# Pairing a minibinder with the strands of an F5/8 type C domain

An exposed β-strand poses a double chemical problem. Its backbone amides and carbonyls need hydrogen-bond partners in register, while its side chains, here a mixture of charged, polar and greasy groups, need compatible neighbors. Our target is an F5/8 type C domain-containing protein from a Chloroflexota bacterium, and our binder has 68 residues. All structures and effects on binding are a model's predictions, presumably reasonable, but not measurements.

Target sequence: MSAMRKRRLDQPKTAGEASALDLTRLATVAYSSEDPAHPVEHLVDGSAGPGGSRWAAAQPDTVEHIVVEFDRPQSVTRLAYEVEETERERTQEVHVEVSNDGGKTYRRVLVQEYTFSPGGATFQREDVRLEARDISHLRLTIVPNKHGSGVATLTSLRLYS

Starting binder: MRPALLIIRNRGNLRRTILFVDDDRTEYTPSSNEGTYVVRIEDGKPVLRVDDRIDPADVTVELIEVDD

A model of the two together, with the target as the first chain:
């Protein structure tokens, strides 16, 4: 009988369980648009949780893309991202795709949607295992208005090896 | 590993995720400002636990295997 690993839900994972990738050193982050007050650098500035800094699209109701372009092939075993929406009832859908061929073809590895409601669900945190070996690109496609209306946002993006 | 659609609903809040499932190693721990969920796959079925901020009577979980 194998021993079961356990972790308290309210405790963060300990350092060293996975290696966080330093995207500022390993990659270029390409983006389809940004609000100048909420630039794409806010995805990787280390802020997390409610009230953290965010990337936001330049206009409401536009489908957006964020592409992590690795300098060298990189394996990613886990992806975490966060979204905060406190003012609008809307559903945001996020697709994650990866490429092994320099961004010429992509395969989908994650599709998530989450519905925000002011006064209710206003903060989404995702932490998902991925099987992505030796990828050159990881692309997020963000649909801000699968239901409702609003601006595409992300408050953090973290990738782990 | 196989793709599967996981659906978690807490009252009006909906989370839908396509995950790649491995019965021995799958653990998915999403959270929100309302609380944290832990989903494990046991015998091909989702097993859900929630933290003390979430009433388990308000939550449903479904796992639907999908074709690639």
């Amino acid at each position: 009988m194998s021993a079961m690993r356990k972790r308290r839900l309210d405790q963060p994972k300990t350092a060293g369980e996975a290696s966080a990738l330093d995207l500022t050193r390993l990659a270029t982050v390409a983006y389809s648009s940004e609000d100048p007050a909420h630039p794409v650098e806010h995805l990787v500035d280390g802020s997390a949780g409610p009230g953290g800094s965010r990337w936001a699209a330049a206009q409401p109701d536009t489908v957006e893309h964020i592409v992590v372009e690795f300098d060298r092939p990189q394996s990613v075993t886990r992806l975490a991202y966060e979204v905060e929406e406190t003012e609008r009832e809307r559903t945001q859908e996020v697709h994650v795709e990866v490429s092994n061929d320099g961004g010429k073809t992509y395969r989908r590895v994650l599709v998530q949607e989450y519905t925000f409601s002011p006064g209710g669900a206003t903060f989404q945190r995702e932490d998902v295992r991925l099987e992505a070996r030796d990828i050159s690109h990881l692309r997020l496609t963000i649909v801000p208005n699968k239901h409702g209306s609003g601006v595409a946002t992300l408050t953090s993006l973290r990738l782990y090896s | 590993m196989r793709p599967a659609l996981l659906i978690i609903r807490n009252r009006g809040n909906l989370r839908r995720t396509i995950l790649f499932v491995d019965d021995d190693r799958t653990e998915y721990t999403p959270s929100s400002n309302e609380g944290t969920y832990v989903v494990r796959i046991e015998d091909g079925k989702p097993v859900l636990r929630v933290d003390d901020r979430i009433d388990p009577a308000d939550v449903t979980v479904e796992l639907i295997e999908v074709d690639d």

The site comprises target strands R108–Y114 and F123–R129 and nearby residues, including the G120–T122 loop. Initially, binder strand 2 pairs its L14, R16 and I18 with the backbone of target T115, E113 and V111. On binder strand 3, S31 pairs with target R125, and the following loop meets the target's loop. Each round makes swaps in the binder and compares the variant with the current lead, at first the starting design.

## Round 1: R15K + S31R

The R15K + S31R variant is predicted to bind more weakly than the current lead. Binder R15 normally lies against target Y114 and forms a salt bridge with target E126, while binder S31 pairs through its backbone. Lysine keeps the charge at 15, and arginine adds a positive charge near target R125. The model cannot place this variant reliably, so neither swap can be singled out.

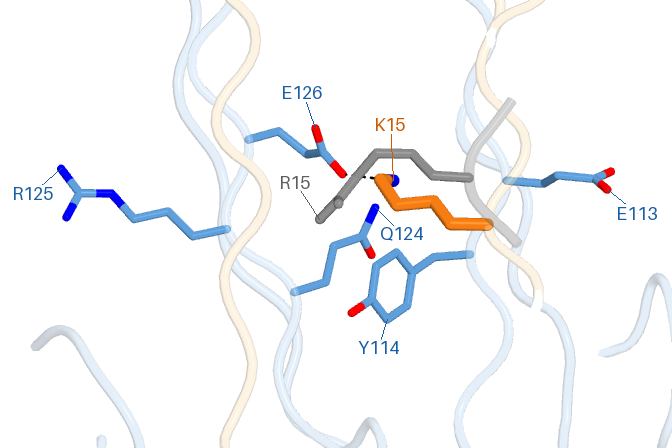
R15K beside target Y114 and E126, with the old side chain gray, the new one orange and target residues blue. The close-ups each come from a single predicted structure, whose polar contacts are dashed; the discussion ignores those that don't recur across predictions.

## Round 2: R15L + T17I

Think of R15L + T17I as a predicted downgrade to binding. Leucine cannot form the salt bridge to target E126, and isoleucine lacks the hydroxyl that lets binder T17 hydrogen-bond to target Q112. Losing these polar partners is a plausible cause, although the variant's placement is too uncertain to check.

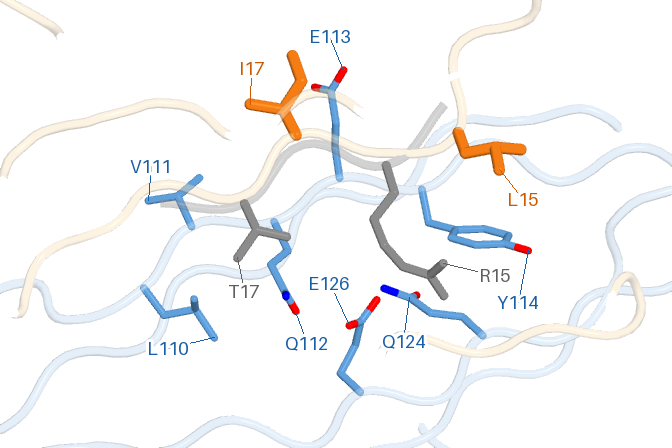
R15L + T17I near target Q112, Y114 and E126.

## Round 3: N10H + L14V + E65D

With N10H + L14V + E65D, the complex is predicted to form more readily. Binder V14 keeps the backbone pairing with target T115, and positions 10 and 65 make no lasting target contact before or after. Binder N13 gains a hydrogen bond to target S117 and leaves target Y114. Valine's preference for strands may help, but no swap is isolated. All three enter the current lead.

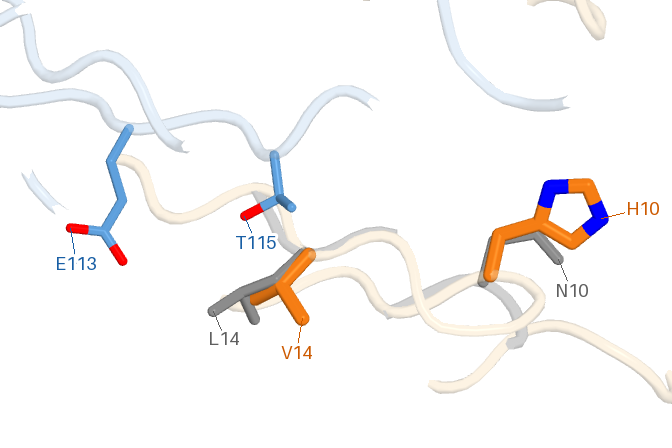
L14V and N10H, shown with target E113 and T115.

## Round 4: P30M

Under P30M, the interface is expected to become much weaker. The binder's proline only grazes target R125 and E126, whereas methionine rests against target E126. Binder T29 gains backbone pairing with target D127, but binder V14 loses its pairing and N13 its bond to target S117. Removing proline's backbone constraint may rearrange the strands unfavorably in this background.

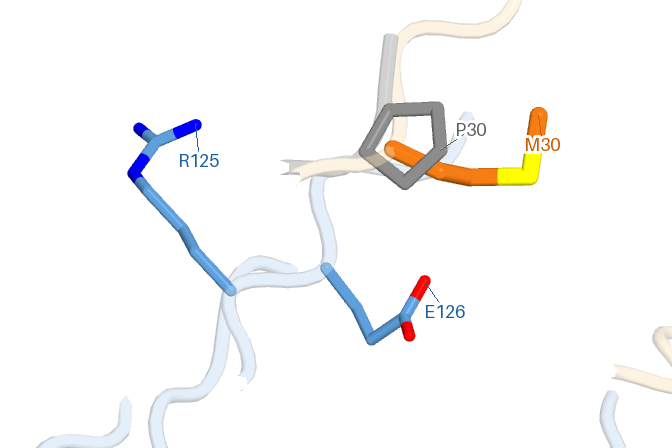
P30M next to target R125 and E126.

## Round 5: R15L + T17S

The model's verdict on R15L + T17S is severely impaired binding, with no dependable docking arrangement. Serine keeps a hydroxyl that could reach target Q112, yet this does not rescue the design. The shared loss with round 2 is binder R15, which suggests its salt bridge matters, though threonine's methyl group is also gone.

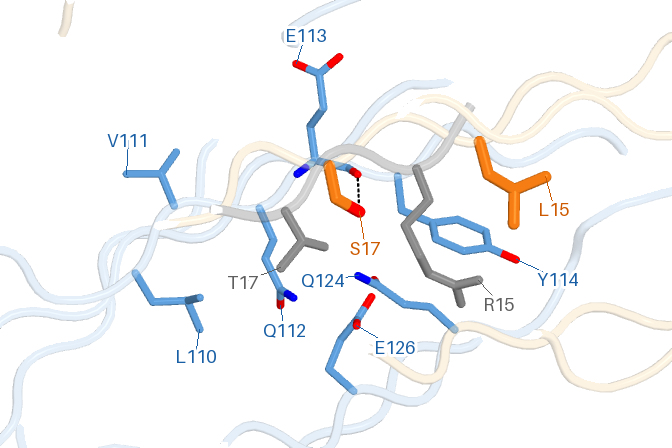
R15L + T17S near target Q112, Y114 and E126.

## Round 6: S32I + R40E

For S32I + R40E, computed binding is far weaker than the current lead's. Binder S32 only brushes target Y114 and F123; isoleucine settles against that tyrosine, while position 40 stays off the interface. Binder V14 loses its backbone pairing, and binder N33 its bond to target G120. Either extra bulk or the distant charge reversal could be responsible.

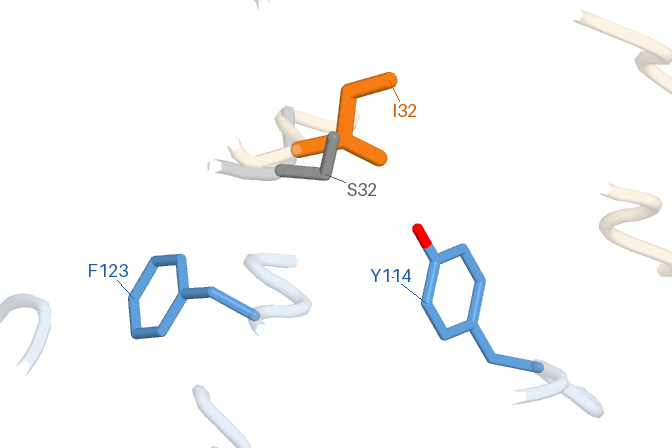
S32I beside target Y114 and F123.

## Round 7: P30M + V38T + V50T

P30M + V38T + V50T counts as a downgrade to modelled binding. Binder M30 remains as marginal a contact as proline, and neither threonine engages the target. The binder shifts, losing the links from its N13 and V14 to target S117 and T115. Polar replacements for valine might disturb the binder's own packing, but their effect is not separated from P30M.

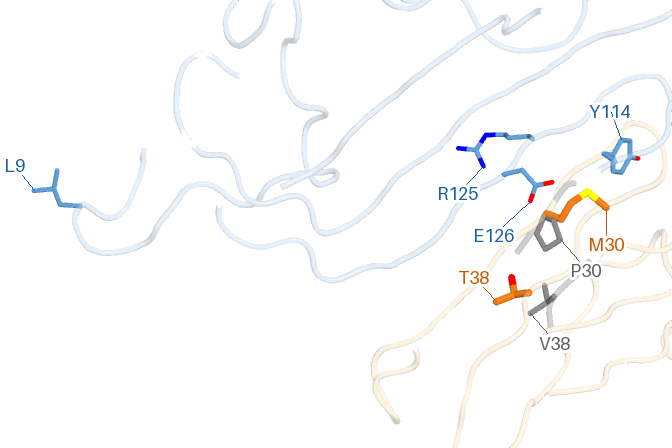
P30M and V38T, shown with target Y114, R125 and E126.

## Round 8: R25A + E34D + K45E

Upon R25A + E34D + K45E, the complex is expected to form much less readily. Binder position 25 stays at the fringe of target R129, the shorter D34 gives up contact with target A121, and position 45 remains out of contact. The binder moves, and its T17 loses the hydrogen bond to target Q112. Together the swaps also make the binder more negative.

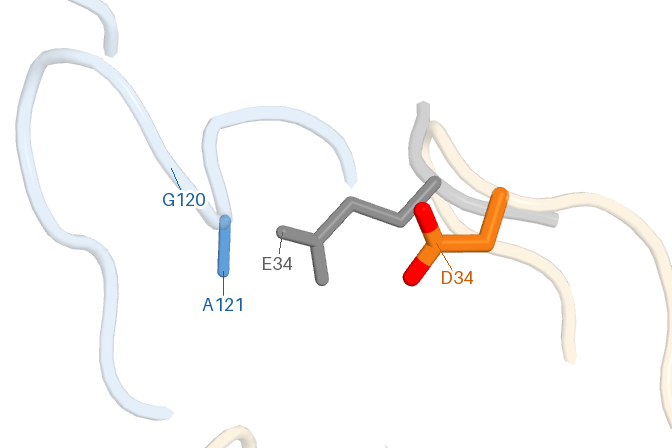
E34D near target G120 and A121.

## Round 9: R16D + N33Q

R16D + N33Q is predicted to make the interface much weaker, and no trustworthy complex emerges. In the current lead, binder R16 forms a salt bridge with target E113, so aspartate would set acid against acid. Binder N33 hydrogen-bonds to the backbone of target G120, T122 and F123, where the longer glutamine may fit poorly. Either could explain the loss.

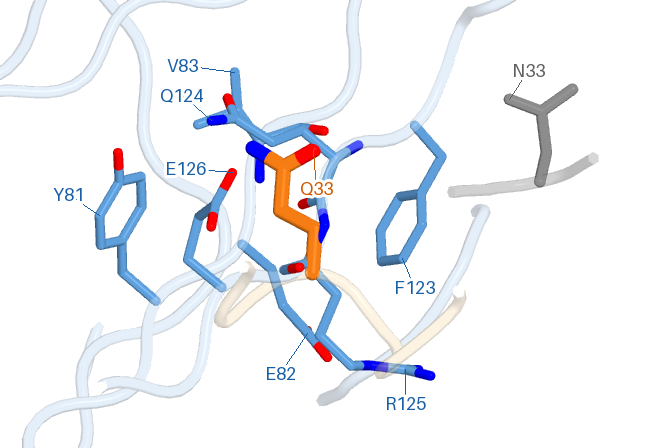
N33Q, overlaid on the earlier design's pose, near target F123, Q124 and R125.

## Round 10: E34D

Model output for E34D alone is greatly improved binding. Aspartate again loses contact with target A121, and binder N13 and V14 release target S117 and T115. Elsewhere, however, binder E27 pairs with the backbone of target R129, R25 forms a salt bridge with target E131, and R16 gains a backbone hydrogen bond to target Q112. Shortening one side chain appears to let the other end of the interface close.

E34D joins the current lead. Its companions in round 8 evidently masked its benefit.

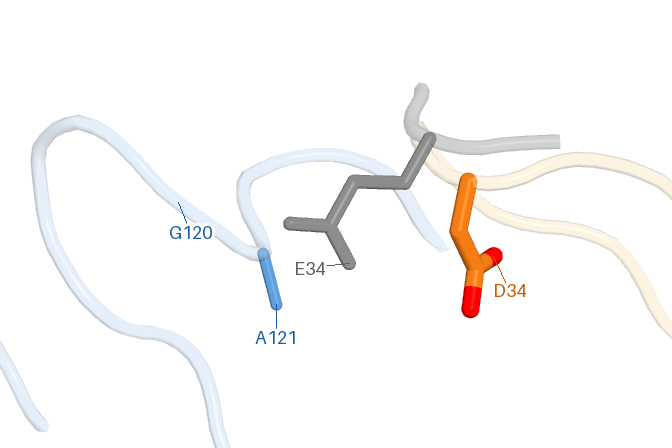
E34D near target G120 and A121.

## Round 11: Y28H + S32D

The Y28H + S32D variant has far weaker predicted binding than the current lead. Binder Y28 hydrogen-bonds to target Q112 and E126 and lies against target E126 and V128. The smaller histidine retains only the bond to E126 and the contact with V128. Binder D32 still bonds to target Y114 but loses serine's bond to the backbone of target F123. Both positions thus give something up.

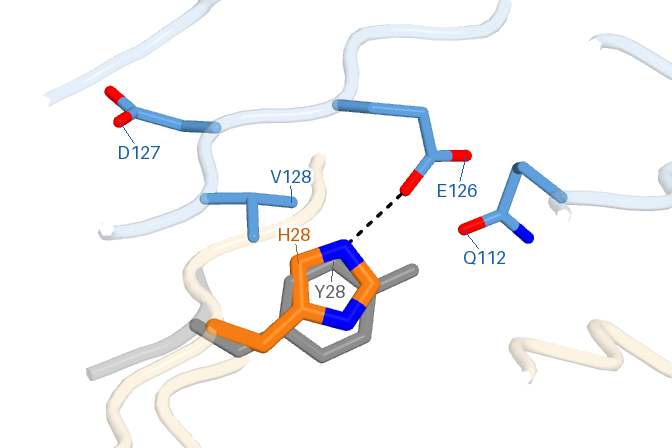
Y28H among target Q112, E126 and V128.

## Round 12: P30M

Treat P30M on the present lead as a large predicted downgrade. Methionine now reaches target Y114, while binder S32 loses its hydrogen bonds to target Y114 and F123. Binder F20 gains contact with target R108 and L110, apparently without compensating. More touching surface need not mean a better design.

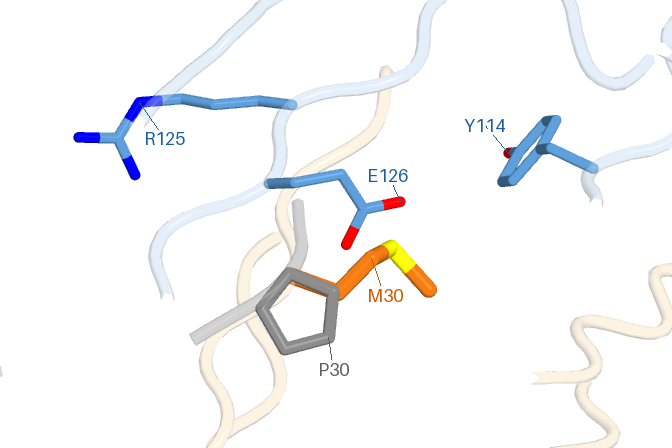
P30M near target Y114, R125 and E126, with the old binder overlaid on the new pose.

## Round 13: P30M + Y37M

With P30M + Y37M, the modelled complex forms more readily. Binder M30 only skims target R125 and E126, and position 37 has no stable target contact as either residue. Hydrogen bonds from binder R16 and Y28 to target Q112, and from binder S32 to target Y114, disappear, so the contacts do not explain the gain.

Comparison with round 12 shows that Y37M changes the outcome when M30 is present, perhaps by repacking the binder; it is not tested alone. Both swaps enter the current lead.

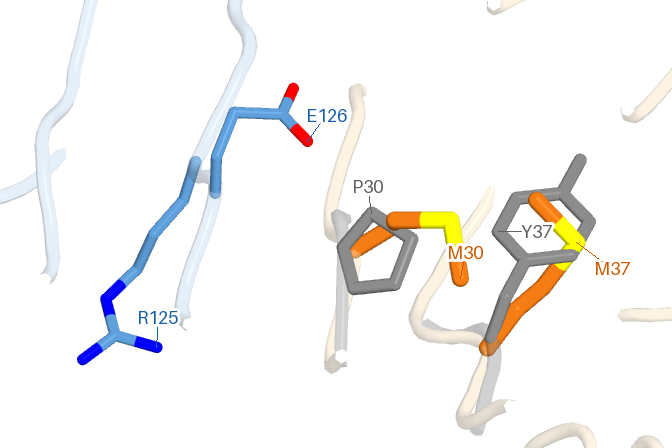
P30M + Y37M, shown with target R125 and E126.

## Round 14: R15K + F20K + R25M

Under R15K + F20K + R25M, the predicted interface becomes much weaker. Binder K15 preserves arginine's contacts, including the salt bridge to target E126. Binder K20 loses phenylalanine's hydrophobic contact with target V109, and M25 loses the salt bridge to target E131 and the backbone bond to target R129. The contacts point toward positions 20 and 25, without clearing K15.

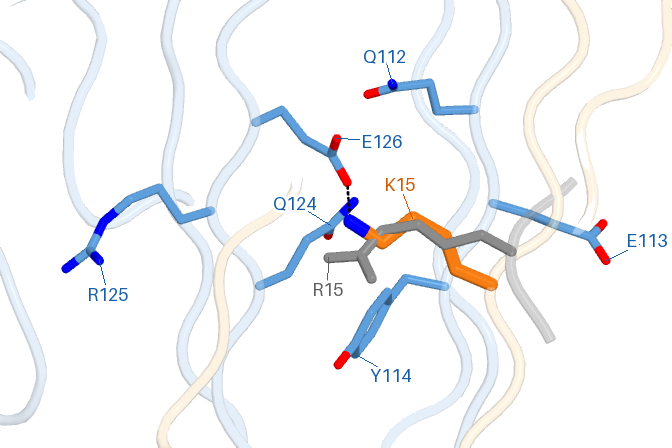
R15K beside target Y114 and E126.

## Round 15: R16P + L19I + S31E

For R16P + L19I + S31E, the model reports severely impaired binding and no reliable placement. Proline lacks the amide hydrogen needed for strand pairing and cannot replace binder R16's salt bridge to target E113, making it a likely culprit. However, binder S31 also pairs with the target, and L19 lightly touches target V109, L110 and V128, so blame remains shared.

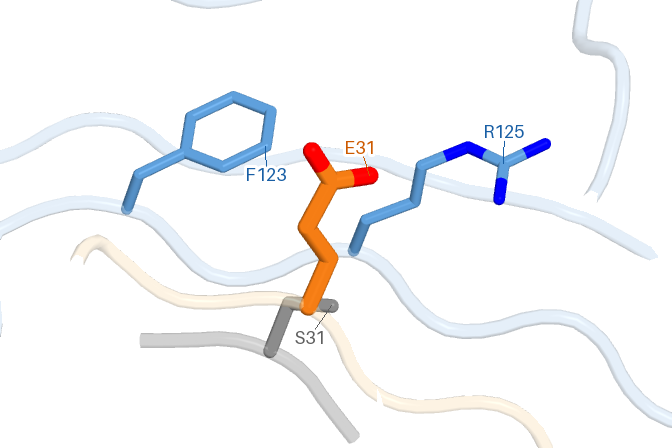
S31E near target F123 and R125.

## Round 16: N13M + T29F

Binding of the N13M + T29F variant is computed to be far weaker than the current lead's. Binder M13 meets target Y114, where asparagine only grazed target A121. Binder F29 keeps the backbone pairing with target D127 and adds side-chain contact with target P12 and D127. Yet binder E27 unpairs from target R129, suggesting that the added bulk disturbs strand alignment.

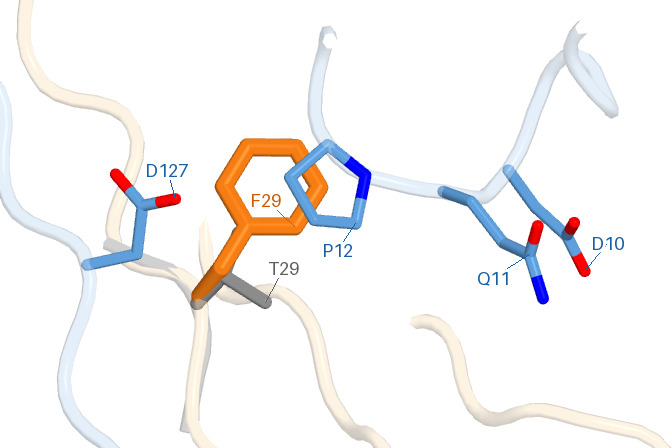
T29F near target P12 and D127.

## Round 17: K45E

Think of K45E as a large downgrade to predicted binding. Neither residue at this binder strand 5 position holds a target contact, so the interface offers no explanation. Charge reversal might act through the binder's fold or long-range electrostatics. It may also have contributed to round 8.

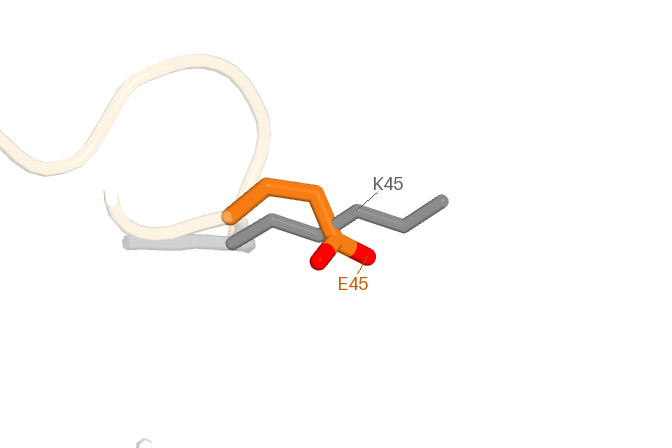
K45E, with no target residue close enough to be drawn.

## Round 18: F20V + Y28R + S32V

Upon F20V + Y28R + S32V, the complex is predicted to form much less readily, and its arrangement is uncertain. The swaps remove the binder's aromatic rings facing target V109 and V128, along with the tyrosine hydroxyl bonded to target E126. They also put a branched side chain at 32, where serine only brushes target Y114 and F123. Their separate costs are unknown.

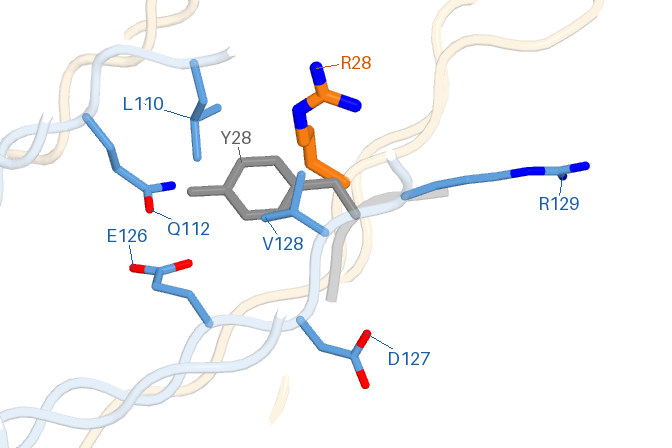
Y28R among target Q112, E126 and V128.

## The final design

The best design comes from round 13 and carries N10H + L14V + P30M + E34D + Y37M + E65D. Its modelled interface is confident, and its predicted binding is far better than at the start.

Final binder: MRPALLIIRHRGNVRRTILFVDDDRTEYTMSSNDGTMVVRIEDGKPVLRVDDRIDPADVTVELIDVDD

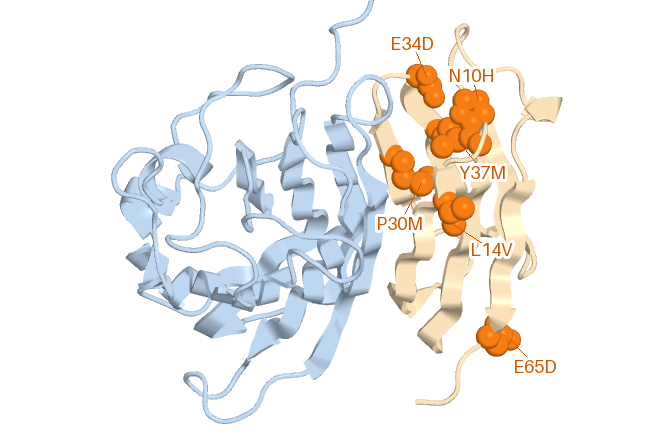
The whole final complex, with the target pale blue, the binder pale orange and side chains that differ from the start as orange spheres.

## What this target wants

The predictions favor backbone pairing along both target strands: binder R16 and I18 with target E113 and V111, and binder E27, T29 and S31 with target R129, D127 and R125.

Side-chain preferences are more tentative, since most swaps come in groups. The model favors positive residues at binder 15, 16 and 25, facing target E126, E113 and E131. It favors threonine at 17 for target Q112, phenylalanine at 20 for target V109, and tyrosine at 28 for target E126 and V128. Near the target loop, it prefers a small serine at 32, asparagine at 33 for target T122 and F123, and, in a directly isolated comparison, aspartate over glutamate at 34.

The predictions argue against proline or an acid at binder 16, added bulk at 13, 29 or 32, and glutamate at 45. Methionine at 30 is favored only alongside M37, so even positions outside the interface deserve attention.